The starting design was a 90-residue helical minibinder, modelled against a putative restriction endonuclease domain-containing protein from bacteria.

Target: MRVVMYEASPDVEAMLAERRRLGLDVRDEMWGGVLHMVPPPRDAHGEFSLEFVFVVGPIAERRGLVPRMETGLFRAADDYRVPDQLYRRPDQGSDRGAEGAELVVEVRSPRDETYEKIDFYGGLGVSEMIVAHPMERRVELFRAVGGRLMPVQPGPDGAVESEVIGITPRTVDGKLEITWDGGSATV

Starting design: MDELFQRAREFIKKLYRKFPGSPKFRRYVKRVFEKLMSGLRRYDSSSGGDSEEAEERFEKFLERMIEKLEAFEEAMEEEEKREEEKKRER

A model of the two together, with the target as the first chain:
Amino acid sequence: MRVVMYEASPDVEAMLAERRRLGLDVRDEMWGGVLHMVPPPRDAHGEFSLEFVFVVGPIAERRGLVPRMETGLFRAADDYRVPDQLYRRPDQGSDRGAEGAELVVEVRSPRDETYEKIDFYGGLGVSEMIVAHPMERRVELFRAVGGRLMPVQPGPDGAVESEVIGITPRTVDGKLEITWDGGSATV
Amino acid sequence: MDELFQRAREFIKKLYRKFPGSPKFRRYVKRVFEKLMSGLRRYDSSSGGDSEEAEERFEKFLERMIEKLEAFEEAMEEEEKREEEKKRER
């Protein structure tokens, strides 16, 4: 749900304060000063995201990256997104969250705004973006080319390869198979 | 060691199914994940993954993590019971 605010009324400020008090705003985003309120994920979305991050997190860690869940990725104080996961360099962290990332992972929910974020991530210099489809157990990969995130075409077997973390996901028999130099896992 | 990591992972999955959408649980899982990654980094740095001492320290870290997950589950269940009792008393 998108909320456009020029000036916050006392009623709107009270509602936002209640969201903060209840911890319901952890996924909320600011798009150039425009608040985008994001509901909590549904069970299937959240479970997929957890399974994915527990497979990929250790792989990214061994490559020197810092894996983070539901962490703000900031261009400015009023211009930030909260991807399901980000994998940043150590020097890209800050008190507020992250100031950059090498890989961003977004897990699709119905009516989300995932594809509208591609240009934001590309403009920040994010190297790769994964868009995951939990019901289909399928991923799309985008890679930076000239400062823009462009789709990577899958191979004949449907596989895409992340260069940032060295994983190769593909859909096999309705599950997401992830392979890398040290092993494989199914999500 | 691999068994303990998988137990922690499965425990977190169980909690997710039990408390879906809870902001308290989601904040906790985020912190647990971050601690797990930090623990793994320390293990990899201290031994190259081979030292018996480093492996034992990491296993104890994982055992403590599982204990904390169990305590969190109990606290969440107790909180839910209190909320249910309040609703019945109203």

All structures here were computed, and every statement about binding is a prediction from a modelled interface, not a measurement.

The binder's first two helices lay against the target helix bearing Leu50, Phe54 and Pro58 and the neighbouring strand bearing Pro67 and Met69. Binder residues Phe5, Ile12, Tyr16, Val29, Phe33, Leu36, Met37 and Leu40 covered this largely nonpolar patch. Around it, the binder's Lys13, Arg17, Arg26 and Arg41 formed salt bridges with target glutamates. Each trial was built on and compared with the template, meaning the best design so far.

## Trial 1: Y16W

Y16W, in helix 1, was predicted to impair binding. Tyr16 had rested against the target's Asp43, Gly46, Glu47 and Leu50. Tryptophan kept these contacts except Asp43, which the binder's Pro20 also lost. The larger ring may have fitted less well against the target helix, and it was not kept.

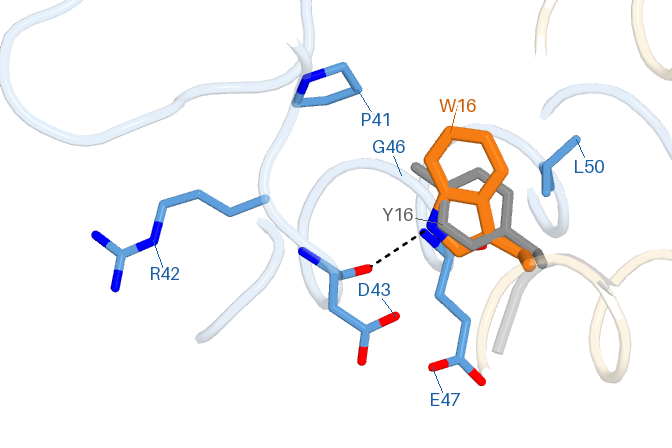
Y16W near the target's Asp43, Gly46, Glu47 and Leu50, with the old side chain gray, the new one orange and target residues blue. Throughout, dashed lines are the polar contacts of just the one model drawn; some don't hold up in repeat predictions, and the text doesn't count them.

## Trial 2: K30Y

With K30Y in helix 2, predicted affinity fell. Lys30 had touched the target's Met69 and hydrogen-bonded to the backbone of Glu70; tyrosine lay against both without that bond. Although the binder's Val29 and Glu34 gained contacts, its Phe33 left the target's Pro67, suggesting that the bulky ring disturbed nearby packing. The template stood.

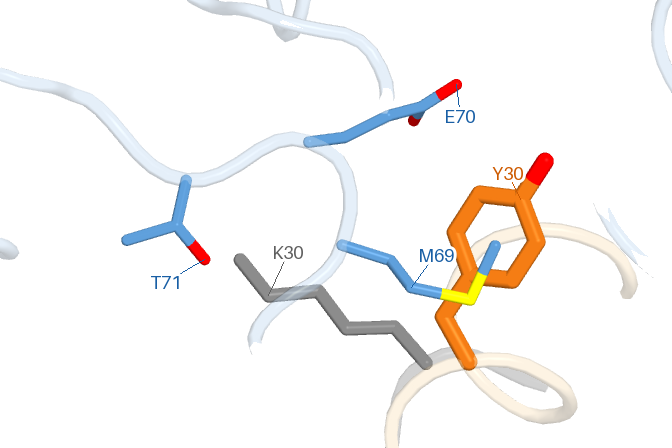
K30Y beside the target's Met69, Glu70 and Thr71.

## Trial 3: R9Q

R9Q left predicted binding essentially unchanged. Glutamine met the target's Phe54 from helix 1 as arginine had, so that contact apparently needed no positive charge. The binder's Lys13 lost its salt bridge to Glu51 at little evident cost. Arg9 stayed in the template.

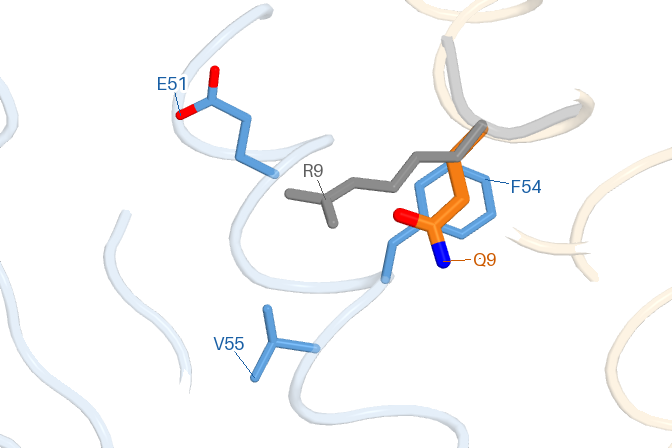
R9Q with target residues Glu51, Phe54 and Val55.

## Trial 4: L40Y

The modelled interaction got weaker with L40Y, in helix 2. Tyrosine retained leucine's contacts with the target's Pro58 and Glu61 and added a hydrogen bond to Arg62, but the binder's Arg41 lost its backbone hydrogen bond to Glu61. A compact aliphatic side chain perhaps suited this spot better, despite making fewer contacts. Leu40 was retained.

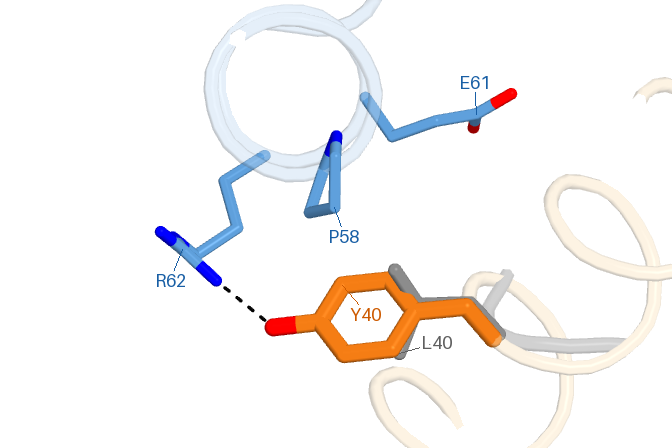
L40Y next to the target's Pro58, Glu61 and Arg62.

## Trial 5: Y16F

Y16F was expected to reduce affinity sharply. The variant could not be placed on the target with confidence, so its contacts were unknown. Only the hydroxyl had been removed, suggesting that a polar tip mattered near the target's Asp43 and Glu47, although no hydrogen bond from Tyr16 had been identified. The replacement was dropped.

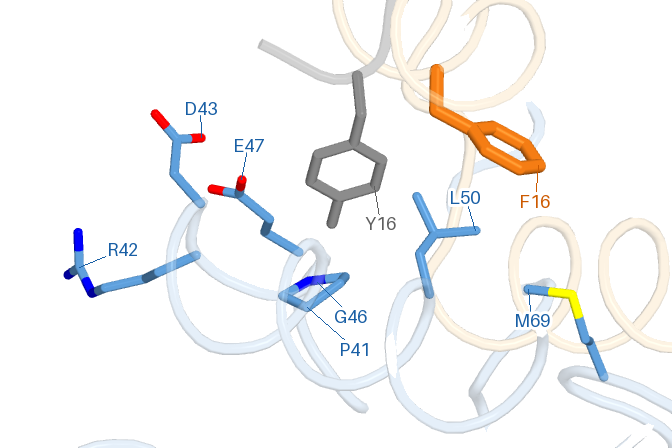
Y16F, laid onto the earlier design's pose, near the target's Asp43, Gly46, Glu47 and Leu50.

## Trial 6: F5Y

F5Y, early in helix 1, was expected to enhance affinity. Phenylalanine had touched only the target's Pro58. Tyrosine kept that contact, reached Phe54 and hydrogen-bonded to its backbone, plausibly anchoring the ring while preserving its nonpolar packing. Elsewhere, the binder's Lys13 gained contact with Glu47 and its Phe33 with Gly57, while its Arg41 lost the salt bridge to Glu61. This design became the template.

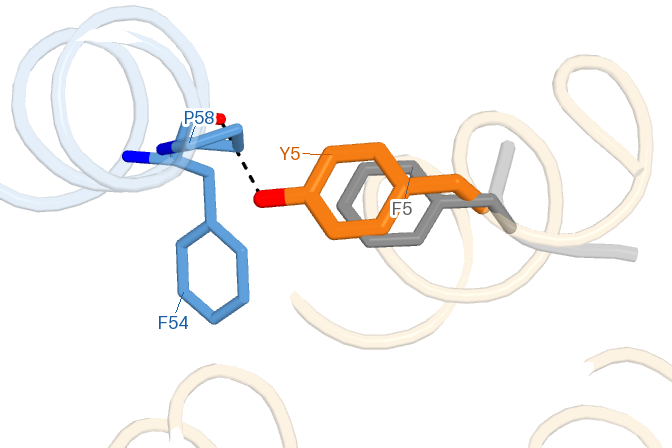
F5Y beside the target's Phe54 and Pro58.

## Trial 7: P20R, R27K, K30V

Together, P20R, R27K and K30V made no appreciable difference to predicted affinity. Binder positions 20, in a loop, and 27, in helix 2, only grazed the target before and after. Val30 lay against the target's Met69 and Glu70 without lysine's hydrogen bond. That bond thus seemed dispensable, though compensation among the replacements could not be excluded. None was carried forward.

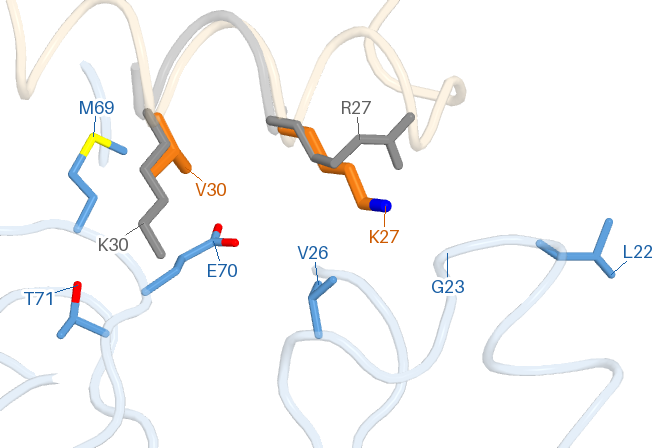
K30V and R27K with target residues Leu22, Gly23, Val26, Met69 and Glu70.

## Trial 8: R41A

Predicted binding held steady with R41A, in helix 2. Alanine lost arginine's hydrogen bond to the backbone of the target's Leu65, but still touched Glu61 and bonded to it through its own main chain. The long charged side chain therefore appeared to add little. The template kept Arg41.

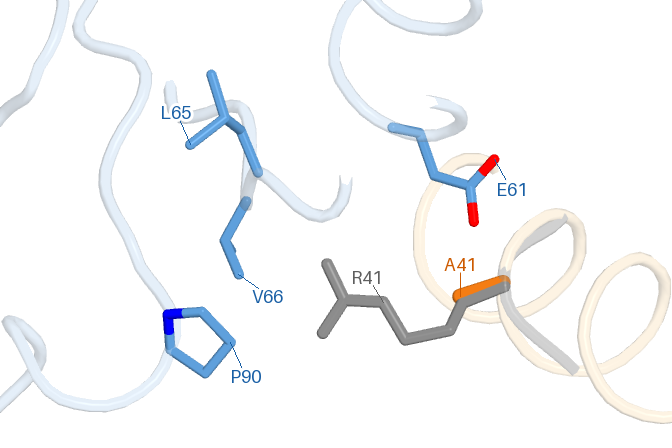
R41A near the target's Glu61, Leu65 and Val66.

## Trial 9: R17T, F33L, R41E

Predicted affinity fell steeply when R17T, F33L and R41E were combined. In helix 1, Thr17 lost arginine's salt bridge to the target's Glu47, although the binder's Lys13 formed one instead. In helix 2, Phe33 had spanned the target's Val53, Phe54, Gly57, Pro67 and Met69, whereas leucine reached only Val53 and Met69. Glu41 scarcely met the like-charged Glu61. Any of these could have contributed, and the set was discarded.

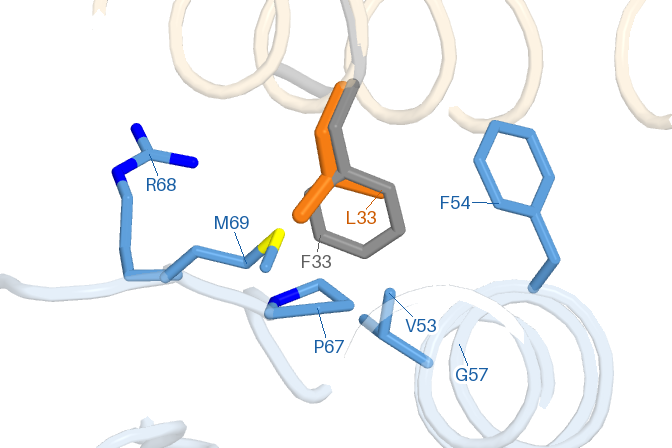
F33L among the target's Val53, Phe54, Gly57, Pro67 and Met69.

## Trial 10: V29I

V29I had no clear effect on predicted binding. Valine had touched the target's Met69 from helix 2, while isoleucine merely brushed Leu50. The extra carbon seemed to find no useful space to fill, and the template was unaltered.

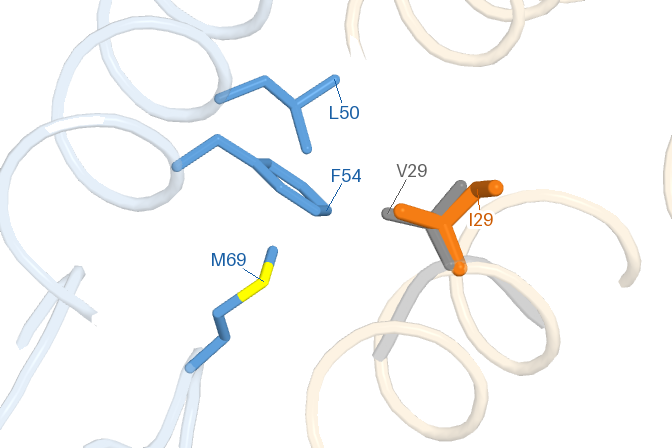
V29I with target residues Leu50, Phe54 and Met69.

## Trial 11: F33L

F33L alone was predicted to impair binding severely. Leucine contacted the target's Leu50, Phe54 and Met69 but gave up Val53, Gly57 and Pro67, and the binder's Tyr5, Lys13 and Leu40 also lost contacts. A broad aromatic ring was apparently needed to bridge the target's helix and strand. This replacement could have accounted for trial 9 by itself, and Phe33 stayed.

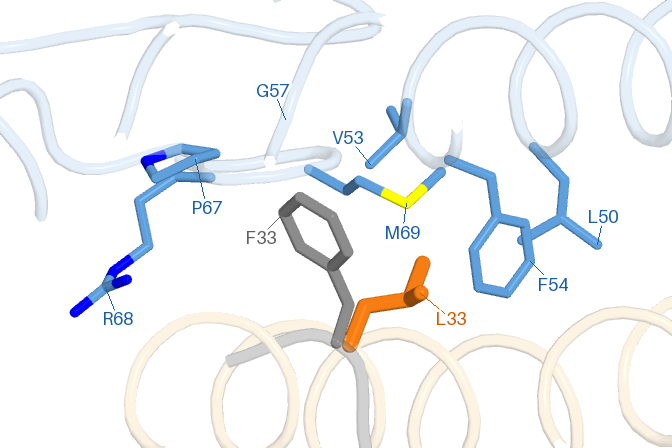
F33L amid the target's Leu50, Val53, Phe54, Pro67 and Met69.

## Trial 12: F33D, L36P, R41V

With F33D, L36P and R41V, all in helix 2, the modelled interaction got far weaker. No reliable bound arrangement emerged. Aspartate put a charge where Phe33 had covered nonpolar surface, and proline, replacing a leucine that had touched the target's Phe54, may have distorted the helix. Valine removed Arg41's long side chain. Their effects could not be separated, and none was kept.

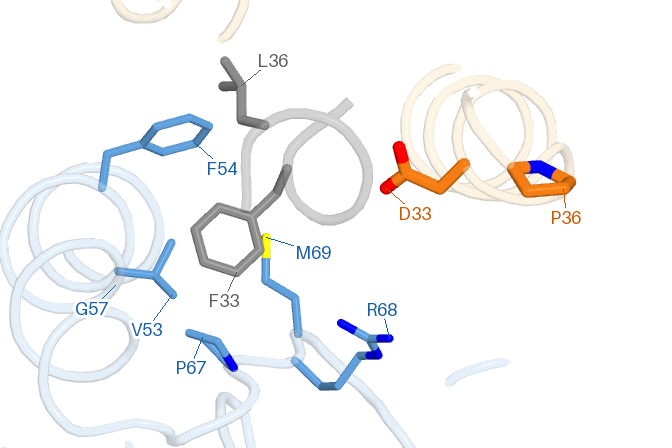
F33D and L36P, laid onto the earlier design's pose, near the target's Val53, Phe54, Pro67 and Met69.

## Trial 13: L40K

L40K greatly reduced predicted binding. Leucine had rested on the target's Pro58 and Glu61, but lysine held no lasting contact, even with that glutamate nearby. The binder's Arg41 lost its hydrogen bond to Leu65, and its Asp44 lost a salt bridge the template had made with Arg62. As with tyrosine, a longer side chain with a polar end seemed a poor substitute for leucine. The template remained.

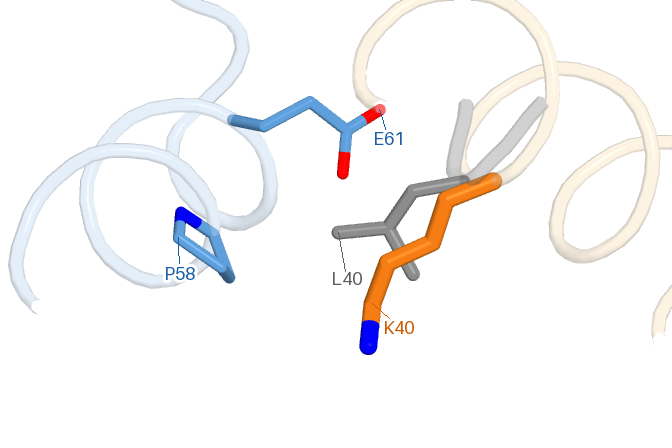
L40K beside the target's Pro58 and Glu61.

## Trial 14: R9K, K30P, D44N

Predicted affinity rose with R9K, K30P and D44N. Lys9 kept the contact with the target's Phe54 and the salt bridge to Glu51 that Arg9 made in the template, and added packing against Leu50 and Glu51. Pro30, compact like the earlier valine, lay against Met69 and Glu70 without lysine's hydrogen bond. Further along helix 2, Asn44 gave up the salt bridge to Arg62 but exchanged a like-charge approach to Glu61 for a hydrogen bond.

Closer packing and less repulsion may both have helped, but no replacement was tested alone. All three entered the template.

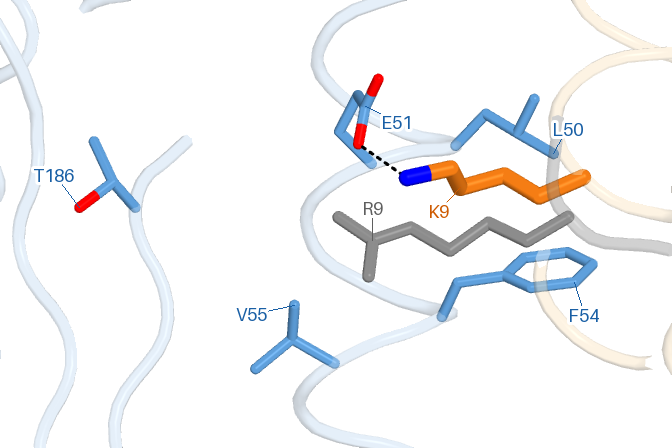
R9K with target residues Leu50, Glu51 and Phe54.

## Trial 15: Y16W, V29I, E89G

The combination of Y16W, V29I and E89G was expected to reduce affinity. Trp16 kept the target's Gly46 and Leu50 but traded Glu47 for Pro41 and Asp43, and the binder's Lys9 lost Leu50. Ile29 touched Met69 as valine had, while position 89, in helix 3, stayed clear of the target. Tryptophan was the likeliest cause, given trials 1 and 10, but was not isolated here. The set was not adopted.

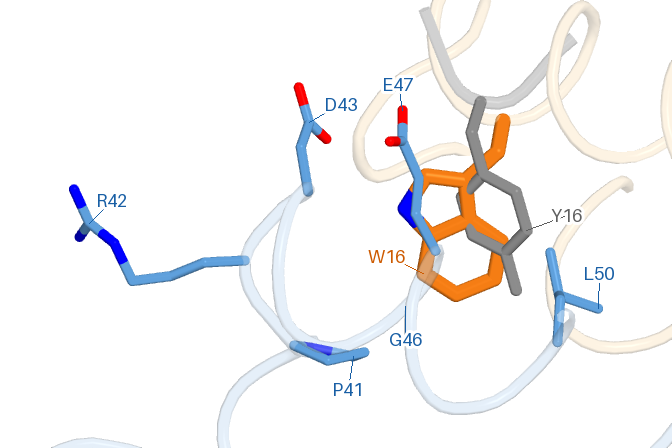
Y16W near the target's Pro41, Asp43, Gly46, Glu47 and Leu50.

## The final design

The best design came from trial 14 and carried F5Y, R9K, K30P and D44N. Its interface was modelled with confidence, and its predicted binding was improved over the start.

Final design: MDELYQRAKEFIKKLYRKFPGSPKFRRYVPRVFEKLMSGLRRYNSSSGGDSEEAEERFEKFLERMIEKLEAFEEAMEEEEKREEEKKRER

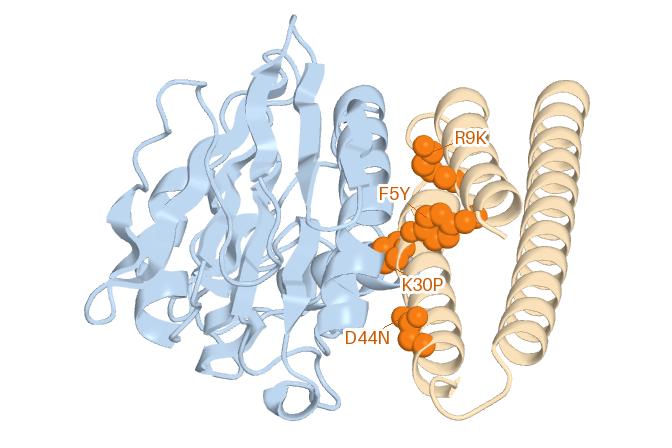
The whole final complex, with the target pale blue, the binder pale orange and side chains that differ from the start as orange spheres.

## What this target wants

The predictions favored nonpolar cover over the target's Leu50, Phe54, Pro58, Pro67 and Met69. Within it, the binder did best with phenylalanine at 33, bridging helix and strand, and leucine at 40. Ile12, Leu36 and Met37 also lined this surface but were never tested singly. Tyrosine was preferred at 5, where it bonded to the target's backbone, and at 16, where neither phenylalanine nor tryptophan matched it.

At the acidic rim, the best model had Lys9, Lys13 and Arg17 facing the target's Glu51 and Glu47, and neutral Asn44 beside Glu61. Its Lys9, Pro30 and Asn44 were supported only as a group. Binder position 29 tolerated isoleucine, and 41 tolerated alanine.

The predictions argued against shrinking the binder's Phe33, altering its Tyr16, putting a bulky ring at 30 or 40, or placing lysine at 40.